# Mutating a minibinder against a Nitrososphaerota metallopeptidase

The target, a metallopeptidase from Nitrososphaerota, offers a surface built from helices near the two ends of its chain, plus a short loop. Hydrophobic side chains lie there alongside an arginine, a glutamate and exposed backbone. A 68-residue minibinder covers this patch with its first and third helices. Every structure and outcome here is computed, and none comes from an experiment.

Target sequence: MAEEPDDRFKAIIVNMILDSQPEAALEALSRRYRVDTPRLGVGVFKRHSKGVRAVYAPDRKEILAAKREFLYDPFVILHEFYHHIRSVGGKHRGTEKNADRFAVEYIRAFNRVVALLGESNKHD

Starting binder: MSMMKLLLKVLEEAAEMSPDEAKEYLEKVVKEYAEENPDDPEKVKELVKKLEKVYKLFFGEDFYIEVQ

Binder helix 1 lies against the target's I12, N15, M16, F110, V114 and L117, while helix 3 meets its R8, L117, E119 and N121. Each variant mutates the parent sequence, meaning the best binder design so far.

## E46Q + K50F

In helix 3, E46 grazes target N121, and K50 hydrogen-bonds to the backbone of target L117 and E119. What happens with glutamine at 46 and phenylalanine at 50?

Result: Predicted affinity is far lower, and the parent sequence stays. No reliable binding pose emerges. Phenylalanine cannot replace lysine's hydrogen bonds, a plausible cause, though E46Q may contribute.

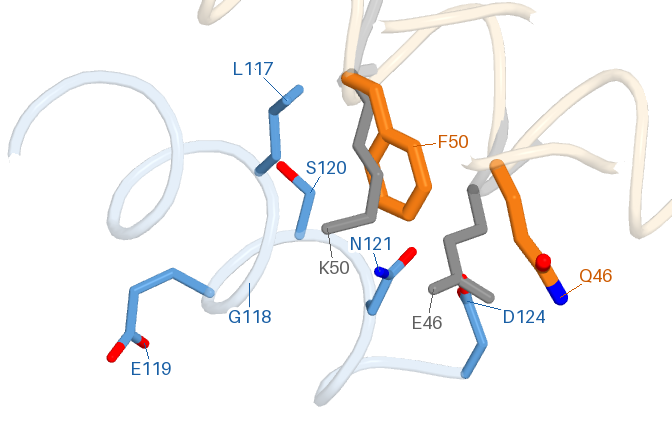
E46Q and K50F near target L117, E119 and N121, with old side chains gray, new ones orange and target residues blue. Here and below, any dashes link polar atoms that lie close in one sampled model; only those that persist from model to model count as bonds in the text.

## K50R

Can arginine, also positively charged, take over K50's bonds to the target backbone at L117 and E119?

Result: Predicted affinity is about the same, so lysine stays. R50 touches target L117 and G118 and bonds to their backbone, apparently an even trade.

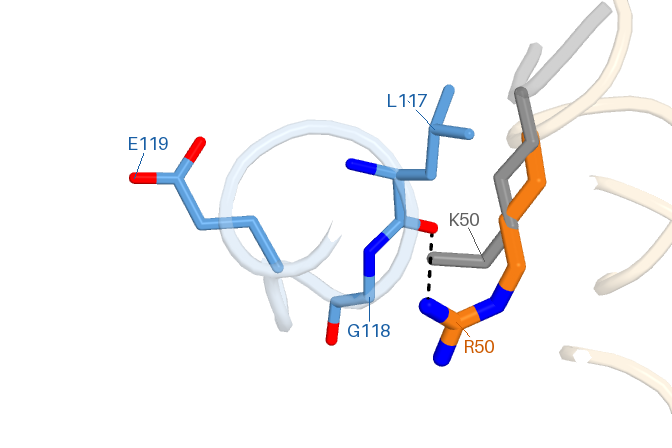
K50R beside target L117, G118 and E119.

## F58Q

F58, in helix 3, rests against target R8. How does a polar glutamine compare with the ring?

Result: The variant is a better predicted binder and becomes the parent sequence. Q58 still touches R8 and adds a hydrogen bond, which probably suits arginine's polar tip. Elsewhere, binder L11 now reaches R8, and binder K53 bonds to the backbone of target L116.

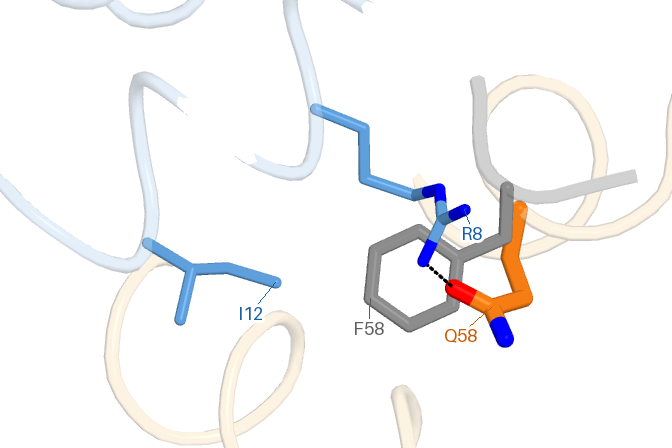
F58Q with target R8 and I12.

## E12D + K49Q

The binder's E12, in helix 1, lies against target I12 and M16, while its K49, in helix 3, touches target N121. What do aspartate at 12 and glutamine at 49 do?

Result: Predicted affinity is lower, and neither is kept. Q49 gains a hydrogen bond to N121, but the shorter D12 reaches only I12. Losing M16 may outweigh the new bond, although the two effects cannot be separated.

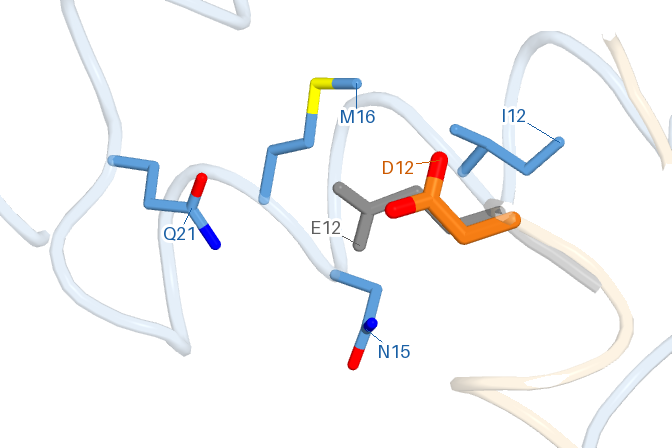
E12D near target I12, N15 and M16.

## Q58Y

Binder Q58 touches and hydrogen-bonds to target R8. Can tyrosine, with a ring and a hydroxyl, do that job?

Result: This is a far poorer predicted binder, so Q58 remains. The variant has no dependable pose. Bulk may be the trouble, though the similar phenylalanine fits in the starting design.

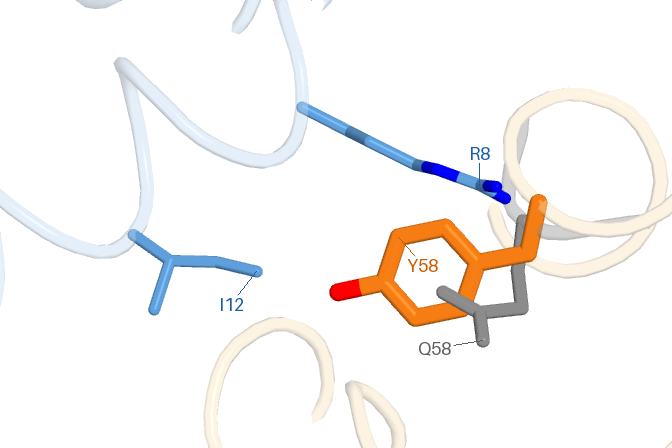
Q58Y next to target R8 and I12.

## E12P + K50R

Binder E12 contacts target I12 and M16, and binder K50 bonds to the target backbone. What if they become proline and arginine?

Result: Predicted affinity is much lower, and the pair is dropped. The complex cannot be modelled with confidence. Since K50R alone is neutral in the starting design, suspicion falls on proline, which lacks the backbone NH that a helix relies on.

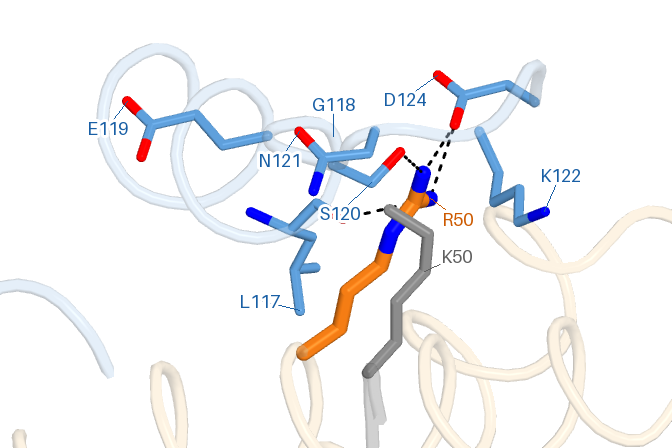
K50R alongside target L117 through K122.

## K49M

Binder K49 leans on target N121. Does it matter if methionine, similarly long but uncharged, replaces it?

Result: Predicted affinity is essentially unchanged, and the parent sequence stands. M49 makes the same contact, suggesting that the charge matters little here.

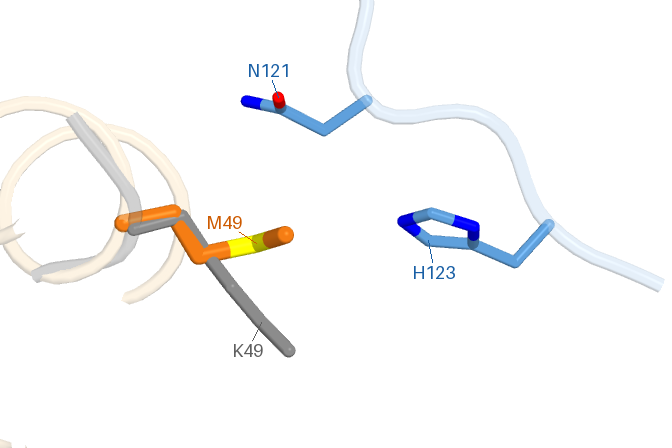
K49M with target N121 and H123.

## L8N + A15Y

In helix 1, L8 nestles against target N15, F110 and V114, while A15 only brushes target R8 and I12. How do asparagine at 8 and tyrosine at 15 fare?

Result: They make a far poorer predicted binder and are discarded. No convincing pose is found. Asparagine may be too polar for this largely hydrophobic patch, tyrosine may crowd the interface, or both.

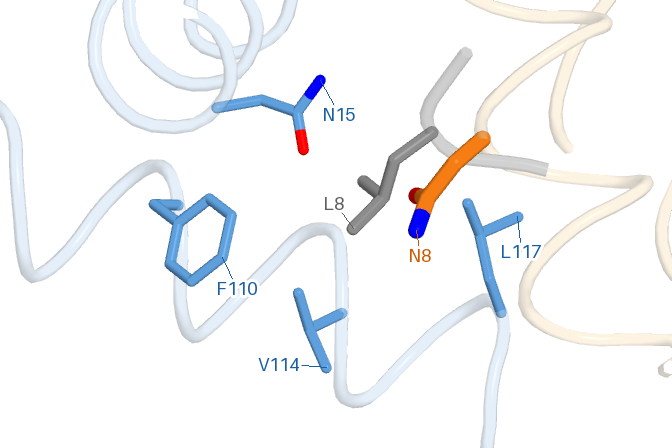
L8N among target N15, F110, V114 and L117.

## L8I + E12L

Binder L8 sits on target N15, F110 and V114, and binder E12 on target I12 and M16. What about isoleucine at 8 and leucine at 12, both hydrophobic?

Result: Predicted affinity is far lower, leaving the parent sequence in place. The binder's placement is uncertain, so contacts offer no explanation. Isoleucine branches nearer the backbone and may fit badly, but losing the glutamate could matter too.

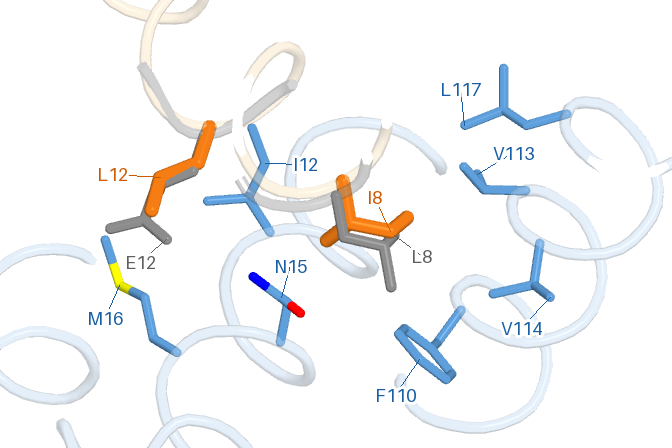
L8I and E12L facing target I12, M16, F110 and V114.

## M4Y + K50W

M4, early in helix 1, covers target V114 and L117, and binder K50 bonds to the backbone of target L117 and E119. How does the site respond to tyrosine at 4 and tryptophan at 50?

Result: The variant is a much poorer predicted binder and is set aside. It yields no trustworthy pose. Either ring could be too bulky, and tryptophan is unlikely to reproduce lysine's bonds.

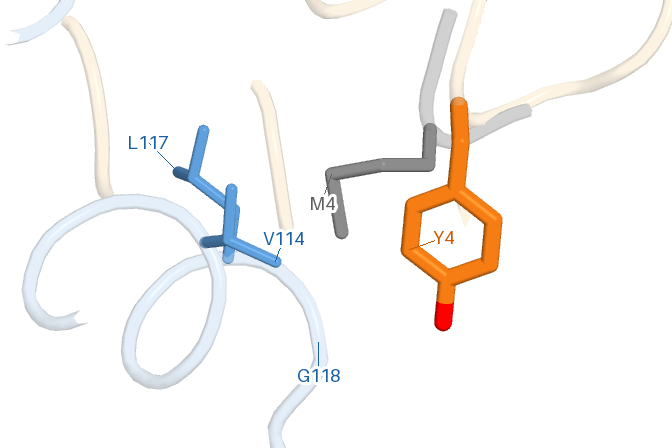
M4Y near target V114, L117 and G118, with the variant laid onto the earlier design's pose.

## K49F + K50R

Binder K49 touches target N121, next to K50's bonds with the target backbone. What comes of pairing phenylalanine at 49 with arginine at 50?

Result: Predicted affinity is higher, and both mutations enter the parent sequence. F49 rests on N121. R50 touches target G118 and bonds to the backbone of L117, G118 and E119, while binder K53 gains contact with L117.

A target helix ends here, and helix ends typically expose carbonyl oxygens that suit arginine's hydrogen-bond donors. Yet K50R alone is neutral in the starting design, so the gain may come from F49 or from the combination.

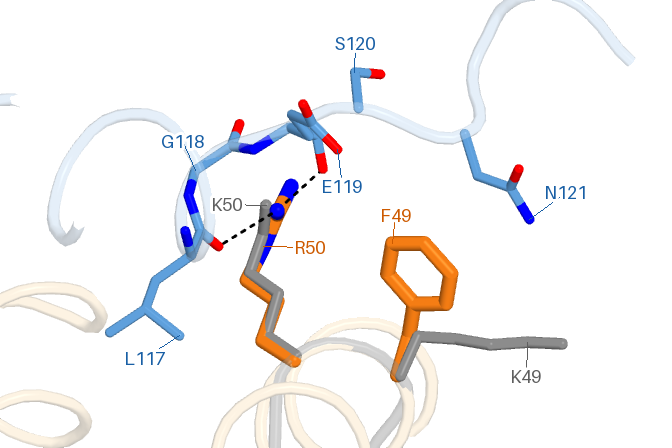
K49F and K50R along target L117 through N121.

## E12Y

Binder E12 spans target I12 and M16. How does tyrosine get on with these hydrophobic neighbours?

Result: It gives a poorer predicted binder, so glutamate stays. Y12 touches only I12, although binder L57 picks up target L116. As in the aspartate variant, the lost M16 contact is a likely cost.

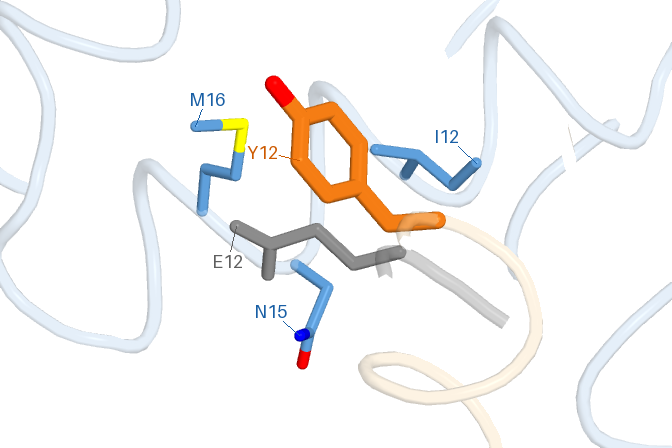
E12Y beside target I12, N15 and M16.

## V54W

V54, in helix 3, sits against target L117. What does a much larger hydrophobic residue, tryptophan, do there?

Result: Predicted affinity is far lower, and valine is retained. No clear binding pose appears, perhaps because the ring cannot fit in valine's space.

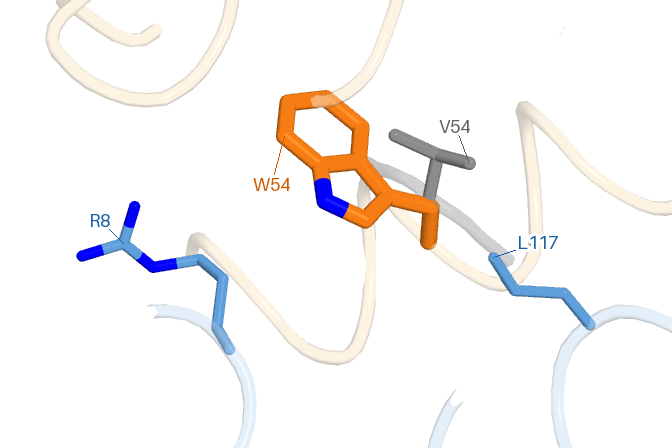
V54W with target R8 and L117, the variant overlaid on the earlier design's pose.

## Q58S

Binder Q58 lies against target R8 and hydrogen-bonds to it. What if it shrinks to serine?

Result: The variant is a better predicted binder and takes over as the parent sequence. S58 bonds to R8 through its own backbone, without glutamine's packing. A small side chain may let the arginine approach the binder's main chain.

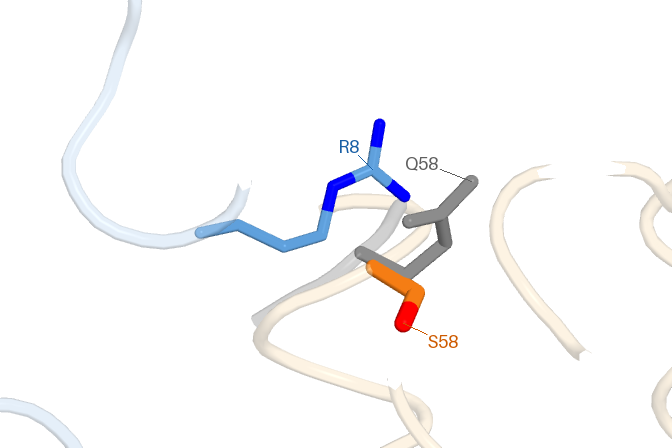
Q58S next to target R8.

## L11A + K53I

L11, in helix 1, contacts target R8 and I12. K53, in helix 3, touches target L117, bonds to the backbone of L116 and E119, and forms a salt bridge with E119. What follows from alanine at 11 and isoleucine at 53?

Result: Predicted affinity is much lower, and neither mutation is kept. The pose is unresolved. Alanine offers less hydrophobic surface, and isoleucine's side chain cannot form lysine's polar bonds, so either could be responsible.

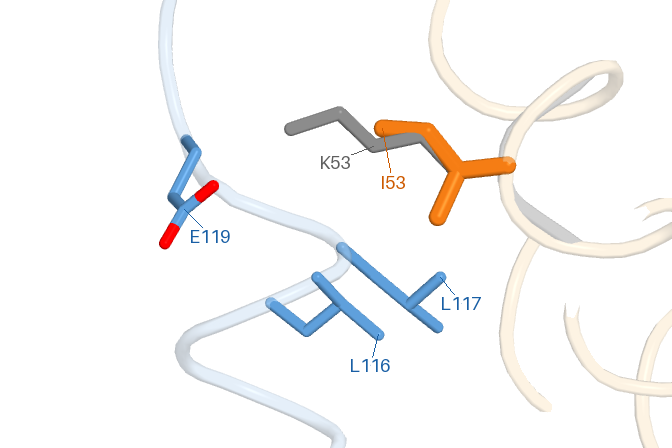
K53I near target L116, L117 and E119, with the variant placed on the earlier design's pose.

## L8V + S58D

Binder L8 meets target N15, F110 and V114, and the backbone of binder S58 bonds to target R8. How do valine at 8 and aspartate at 58 compare?

Result: The pair makes a far poorer predicted binder, and the parent sequence holds. There is no reliable pose to inspect. Aspartate could in principle attract R8, but it may disturb the backbone bond, or valine may be too short to fill leucine's place.

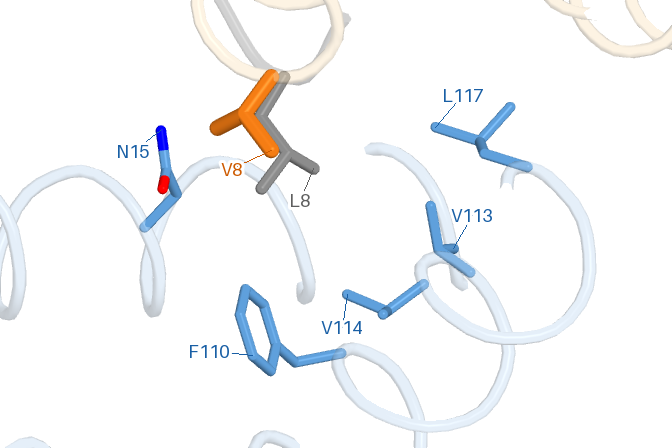
L8V facing target N15, F110 and V114.

## F49W + R50Q

Binder F49 now rests on target S120 and N121, and binder R50 bonds to the backbone of target L117, G118 and E119. What changes with tryptophan at 49 and glutamine at 50?

Result: Predicted affinity is far lower, so both are dropped. W49 touches only N121, and Q50 bonds to L117 and E119 but loses G118. Binder K53 loses its salt bridge, and binder L57 trades target V113 for L116. A looser hold on the helix end and loop is a likely reason, though neither mutation can be singled out.

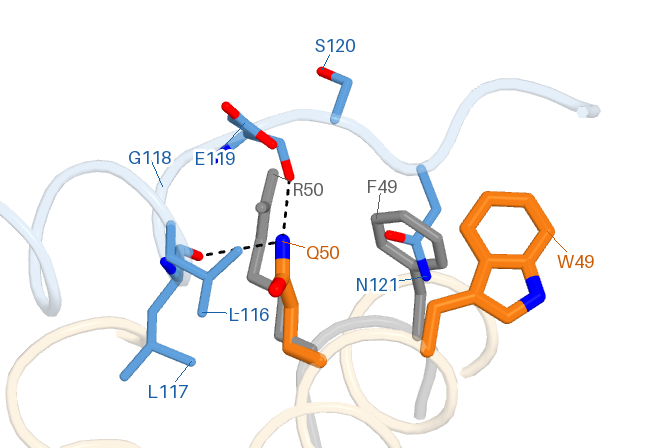
F49W and R50Q along target L116 through N121.

## The design with K49F + K50R + F58S

The best design carries these three mutations, with position 58 changing by way of glutamine. It is a far better predicted binder than the start, and its interface is modelled with confidence.

Final binder: MSMMKLLLKVLEEAAEMSPDEAKEYLEKVVKEYAEENPDDPEKVKELVFRLEKVYKLSFGEDFYIEVQ

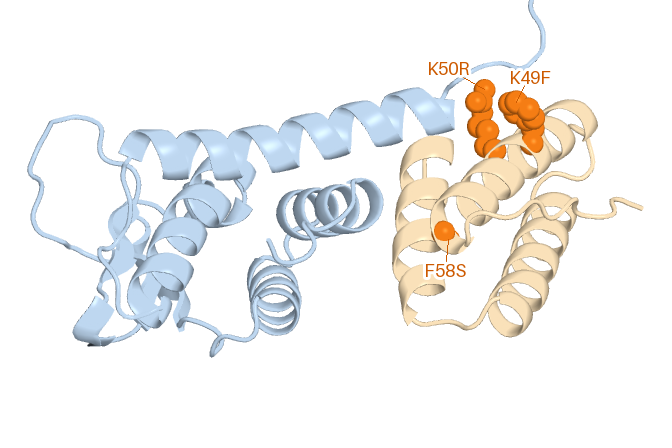
The whole final complex, with the target pale blue, the binder pale orange and side chains that differ from the start as orange spheres.

## What this target wants from a binder

The predictions favor moderately sized hydrophobic side chains over the target's helices: binder M4, L7 and V54 around target L117, binder L8 on target F110 and V114, binder L11 on target I12, and binder L57 on target V113. Every variant replacing L8 fares badly, though each carries a second mutation. At binder position 12, glutamate, which reaches both I12 and M16 of the target, does best among the residues tried.

Where the target's helix ends, the predictions favor long, positively charged hydrogen-bond donors. Binder R50 and K53 engage the backbone from L116 to E119, with K53 also pairing with E119's charge and neighbouring F49 covering the loop. Opposite target R8, they favor a small, neutral, polar residue at binder position 58.

The clearest things to avoid are large rings at binder positions 12, 54 and 58. Paired mutations also argue, less directly, against proline in helix 1 and against removing the positive charge at 50 or 53.